The target is an N-acetyltransferase from Deinococcus.

Target sequence: MSDITIRNQTELKHYEAVLNGEVVAFAEYRPLEGAVMFAHTEVNESIEGKGIGSALIRQALDETRAAGKWVIPMCPFVVGFIQRHPEYVEAVNPQHRRIFGI

Starting minibinder: QSLIEEILEIYKKFLNAFYAESPKVSKKRRRKVAKKYLKWMRKRLDKMDEEVLKEALAFFKENLPFQ

Backbone model:
Amino acid sequence: MSDITIRNQTELKHYEAVLNGEVVAFAEYRPLEGAVMFAHTEVNESIEGKGIGSALIRQALDETRAAGKWVIPMCPFVVGFIQRHPEYVEAVNPQHRRIFGI
Amino acid sequence: QSLIEEILEIYKKFLNAFYAESPKVSKKRRRKVAKKYLKWMRKRLDKMDEEVLKEALAFFKENLPFQ
């Protein structure tokens, strides 16, 4: 828990969570004009249920919003995160929210 | 054919192209994930009325790669 590092690997176009030197989760994205599309999220089985995937997505969405860009949630993990954390609905362009069920 | 099938075809092409550019995931894993994501997307589209489906189609055509 205190040993988790979450970082943006821009060359690889993903955010990753590192535990004890091992990547245990990642969120792949594609930069678009004025937006970041999150297309795939992986969380290792060994750490499921520990909130690491949610922490990964929280930081990724926070940083995307801070950069002045919209989030496009194109995978179930990110859509599910926003559904469980409705304060993040504001990160998605209001004209597109119906498309994502948020 | 239906708006839902047209949207799913675009999403399928996007997933295939996206994973071709992502060496982090094996071909076997990509195929499994793509099936899971297509099933998930269909369930969501099944709940949308025609107006929202038309908006989704337009969005997917404009914003997913390989228009």

Every structure here is a computed model, and every verdict on binding is a prediction drawn from such models rather than a measurement.

With Y11->H/E55->D, the binder is predicted to hold the target far less firmly. In binder helix 1, Y11 lies against target M74 and hydrogen-bonds to its backbone; the shorter histidine keeps the packing but loses the bond. In helix 3, D55 preserves the glutamate's salt bridge to target R98. Further away, binder K24 lets go of target L12 and E28. Position 11 is the likelier culprit, though this round cannot separate the swaps. The starting design remains the template, the best design so far, on which each round builds.

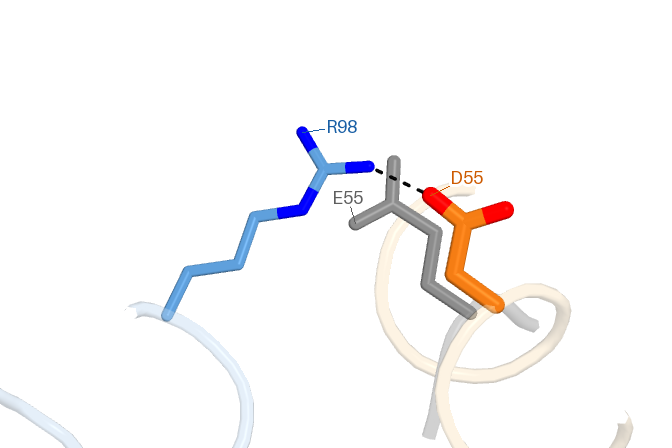
E55->D beside target R98, with the old side chain in gray, the new one in orange and target residues in blue. Each close-up shows one of several predicted models, with close polar atoms joined by dashes; some don't hold up in repeat predictions, and the text doesn't count them.

What R44->Y/E51->Q does, basically, is reduce predicted binding. R44, in binder helix 2, rests on target F100 and hydrogen-bonds to its backbone. Tyrosine stays on F100 but bonds to target Q83 instead, and its rigid ring may fit awkwardly. In helix 3, E51 only grazes target R98, and Q51 has no lasting contact. Neither swap is kept.

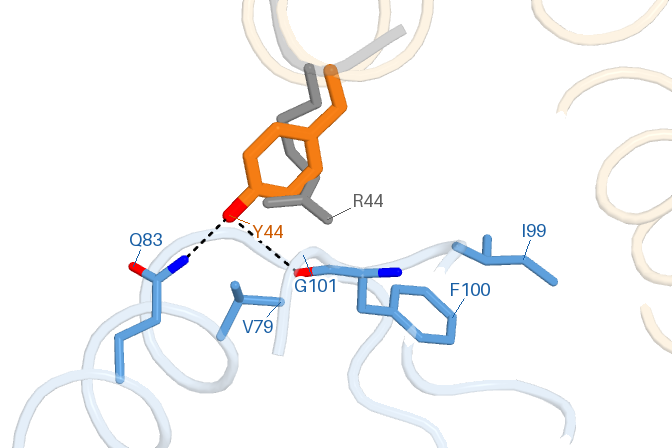
R44->Y near target V79, Q83, I99, F100 and G101.

Variant Y11->K/F14->L shows a large loss in predicted affinity and is dropped. Lysine reproduces both the packing and the backbone bond at target M74, so that bond alone does not secure a good result. In binder helix 1, F14 spans target M37 and A39, whereas leucine reaches only M37. Binder K24 also loses contacts. Broad aromatic rings may cover this surface better, but either swap could be responsible.

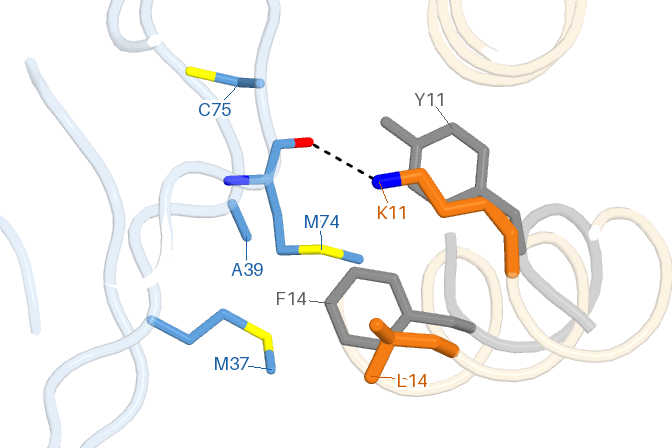
Y11->K and F14->L with target M37, A39, M74 and C75.

Y37->W/F59->Y yields a looser binder in the model, so the template stands. In binder helix 2, tryptophan keeps the contacts of Y37 with target C75 and P76, but abandons target H40 and bonds to the backbone of A39. In helix 3, F59 sits among target I72, H96, I99 and F100, and tyrosine loses I72. A hydroxyl may be unwelcome in that largely nonpolar patch.

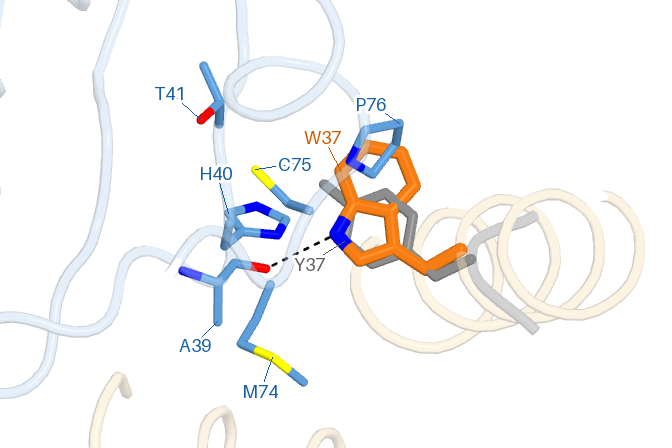
Y37->W among target A39, H40, M74, C75 and P76.

With R44->L, the binder is predicted to hold the target more firmly. Leucine gives up the backbone hydrogen bond to target F100 but still packs against that residue, and binder F18 picks up target H40. A compact nonpolar side chain apparently suits this spot better than a long charged one or the tyrosine tried earlier. This design becomes the template.

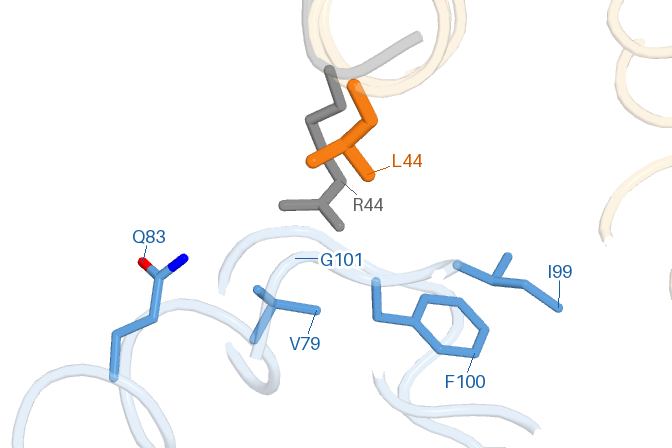
R44->L near target V79, Q83, I99, F100 and G101.

What A56->L/F59->V does is sharply reduce predicted binding. In binder helix 3, leucine touches target I99 just as alanine does. Valine, however, keeps only target H96, where F59 also reaches I72, M74, I99 and F100. Binder L44 comes off target F100, and binder Y19 loses its bond to target H40. Removing the ring probably leaves a hollow, and the bulkier L56 may add strain. Both are discarded.

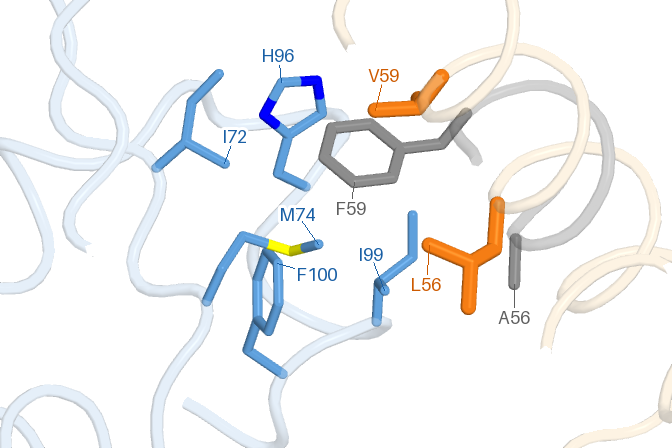
A56->L and F59->V with target I72, M74, H96, I99 and F100.

Variant M48->L shows essentially no change in predicted affinity. In the loop between binder helices 2 and 3, either nonpolar side chain leans on target I99. The template keeps methionine.

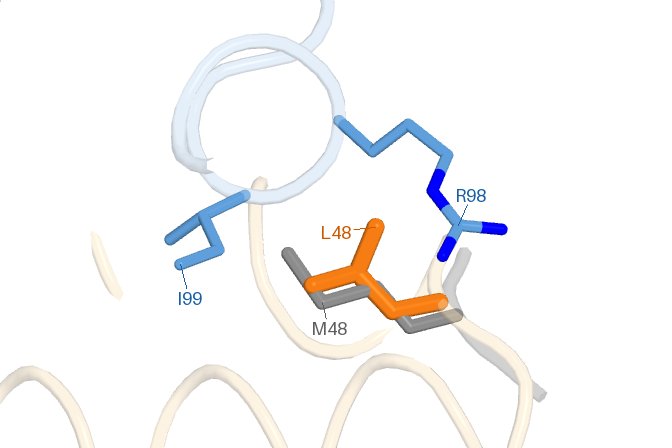
M48->L beside target R98 and I99.

K24->M/Y37->D, applied to the template, yields a binder predicted to be tighter. In the loop after binder helix 1, K24 lies on target H14 and F26; methionine keeps both and adds E28, while binder P23 settles onto target L12. An uncharged chain plausibly suits those rings. Meanwhile D37 gives up the tyrosine's hydrogen bond to target H40 and its packing on H40, C75 and P76. Binder V33 also leaves H40, and Y11 loses its backbone bond to target M74. The pair wins despite these losses, so neither swap can take sole credit, and both enter the template.

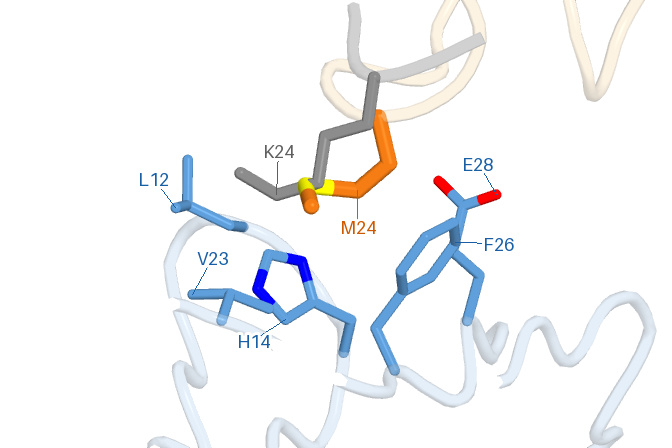
K24->M among target L12, H14, V23, F26 and E28.

With E6->Q/L15->A, the binder is expected to hold the target about as firmly as before. Neither helix 1 position makes a sustained contact with the target, before or after. The template is unchanged.

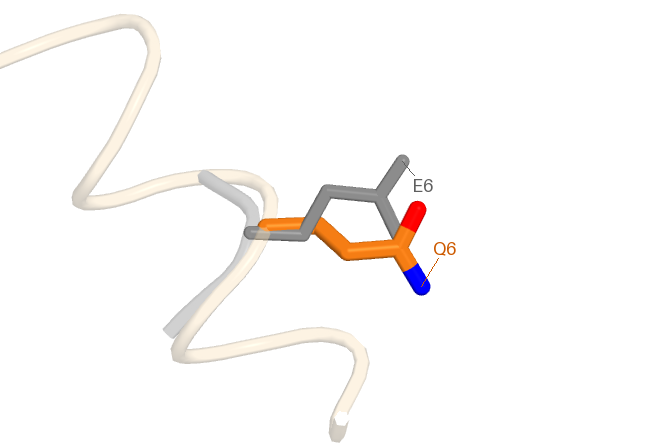
E6->Q, with no target residue close enough to draw.

What K32->E/K35->R does, basically, is leave predicted binding as it was. Both positions in binder helix 2 stay clear of the target, which presumably explains why even a charge reversal passes unnoticed. Neither is adopted.

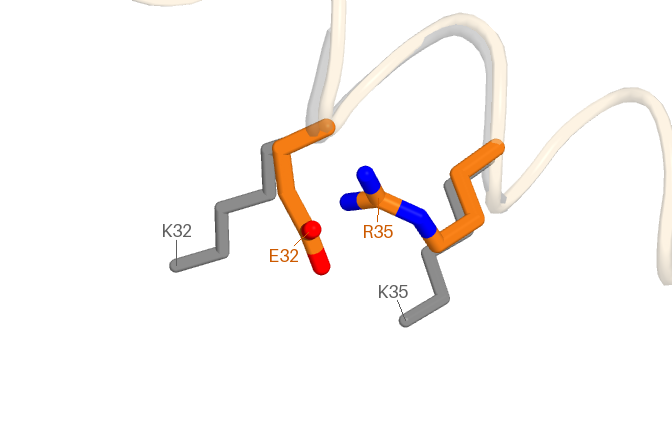
K32->E and K35->R, with no target residue near enough to show.

Variant K35->R/E55->D brings no real change in computed affinity and is set aside. Binder position 35 again stays off the target. This time the shorter D55 loses the salt bridge to target R98 and merely brushes R98 and I99. The bridge thus looks dispensable, which points to Y11->H as the trouble in the first round, although the template has since changed.

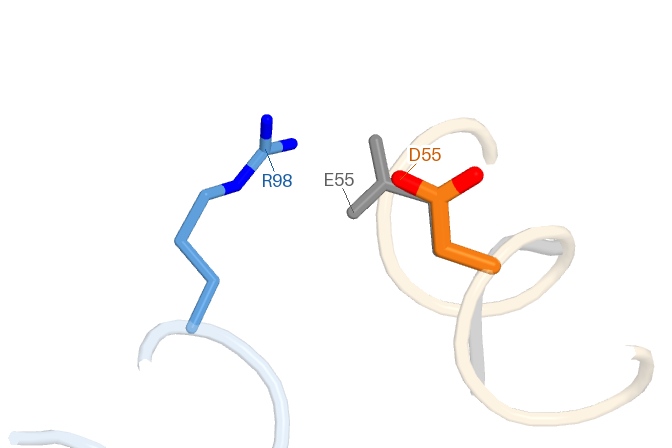
E55->D next to target R98.

F14->M/A56->L yields a much looser binder in the model and is rejected. Like leucine before it, methionine at binder position 14 holds target M37 but misses A39. L56 still meets target I99, yet nearby binder F59 loses target M74 and I99, and binder M24 slips off target E28. Both lost coverage at 14 and crowding at 56 could contribute.

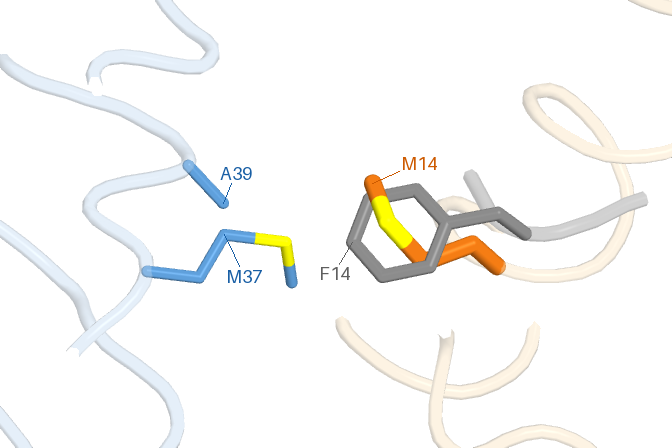
F14->M with target M37 and A39.

With A56->V, the binder is predicted to hold the target less firmly. Valine still touches target I99, but binder F59 again loses target M74. This single swap, read with both leucine variants, suggests there is little room at 56 and that extra bulk unseats F59. Alanine stays.

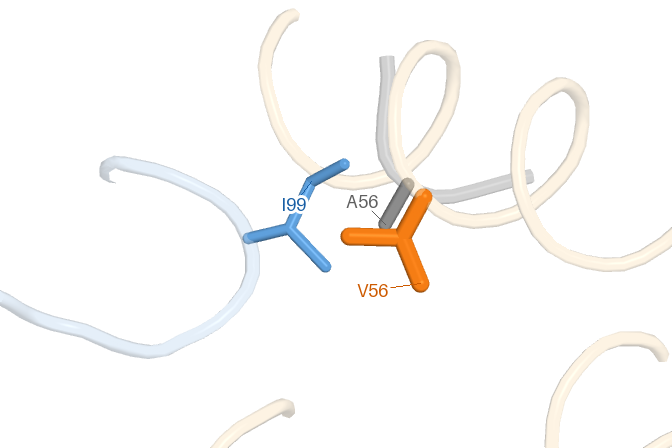
A56->V against target I99.

What A17->Q/D46->E does is leave modeled binding about where it was. These positions, in binder helices 1 and 2, have no stable hold on the target with either side chain. The template carries on without them.

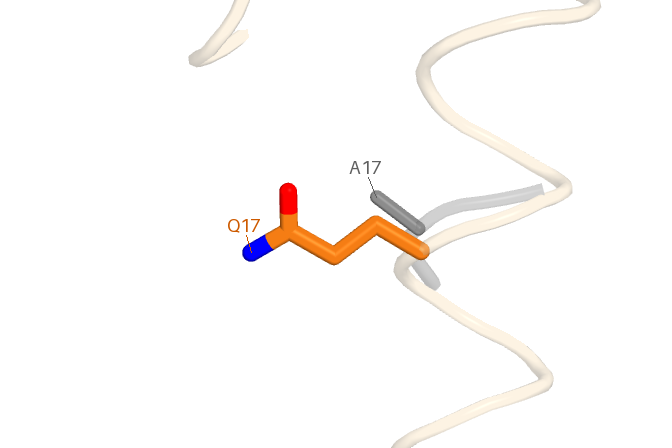
A17->Q, with no target residue within drawing range.

Variant F18->W/L44->D suffers a large drop in predicted affinity. In binder helix 1, F18 lies across target E28, R30, A39 and H40, and its backbone hydrogen-bonds to R30. Tryptophan gains target Y29 and a bond to E28, but loses H40 and the R30 bond. D44 leaves target F100 and hardly reaches I99, while binder F59 loses target M74. A charge at 44 probably spoils a nonpolar contact, though the tryptophan may share the blame. Neither goes forward.

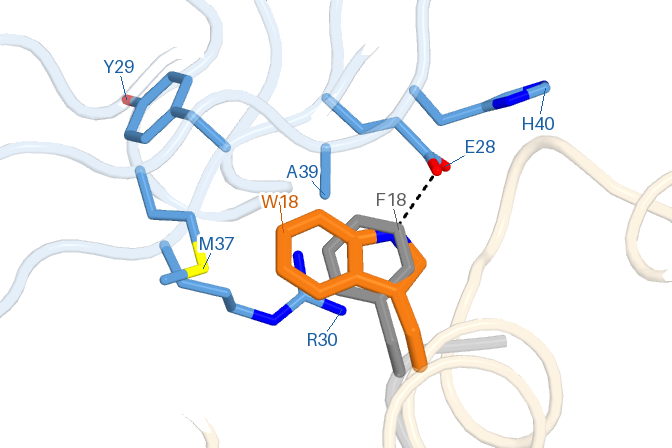
F18->W among target E28, Y29, R30, M37, A39 and H40.

K32->E/V52->E yields a binder predicted to be about equal to the template, which is retained. Binder position 32 remains out of contact. In helix 3, E52 packs on target R98 as valine does and adds a salt bridge. The bridge brings no evident benefit, perhaps because water competes for these charges.

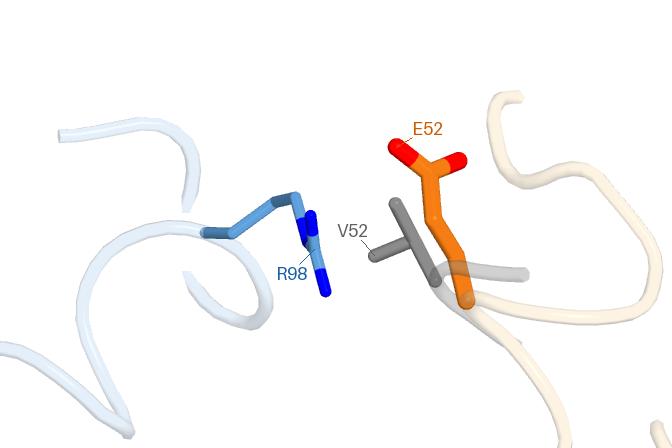
V52->E beside target R98.

With V25->A, the binder is predicted to hold the target far less firmly. This binder loop residue only skims target E28, H40 and E42; alanine makes no lasting contact, and binder V33 regains H40. Those contacts do not explain so large a loss. Valine may brace the loop that carries M24, and it stays.

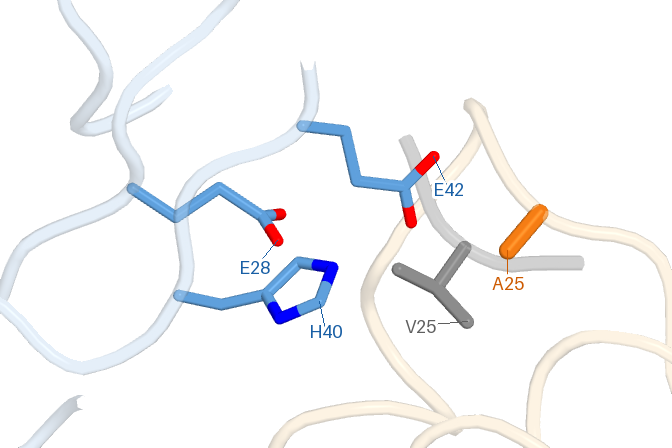
V25->A near target E28, H40 and E42.

The best design carries K24->M/Y37->D/R44->L and is predicted to bind better than the starting one, with a confidently modeled interface.

Final sequence: QSLIEEILEIYKKFLNAFYAESPMVSKKRRRKVAKKDLKWMRKLLDKMDEEVLKEALAFFKENLPFQ

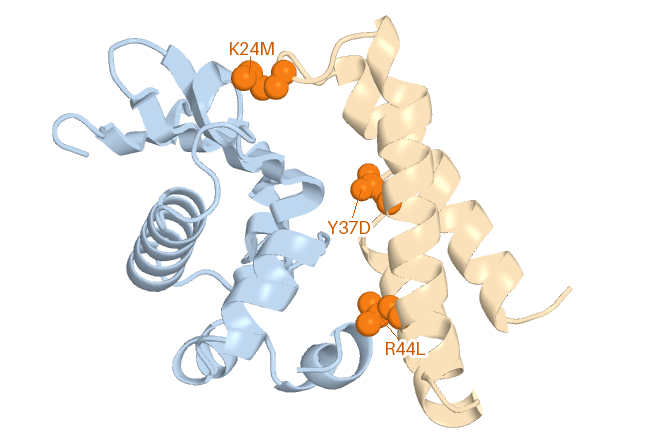
The final complex, with the target in pale blue, the binder in pale orange and side chains that differ from the start as orange spheres.

The predictions favor a binder that covers this target with closely fitted nonpolar side chains. Around target M74, I99 and F100, they favor binder F59, a small alanine at 56, leucine at 44, and methionine or leucine at 48. Along the target's strands, they favor phenylalanine at binder positions 14 and 18, with M24 on target H14 and F26 and V25 beside it. Y11 is best left on target M74. The evidence for 11, 14, 18 and 59 comes from paired swaps, and M24 is tested only together with D37. Binder W40, on target M74, C75, P76 and V79, also carries the interface, as do Y19 on target H40, S22 on E28 and R29 on E42, but none of these is varied.

The models argue against enlarging binder position 56, trimming V25 and, less certainly, replacing the rings at 11, 14, 18 and 59 or putting a charge at 44. Salt bridges to target R98, and the swaps tried away from the interface, make little predicted difference.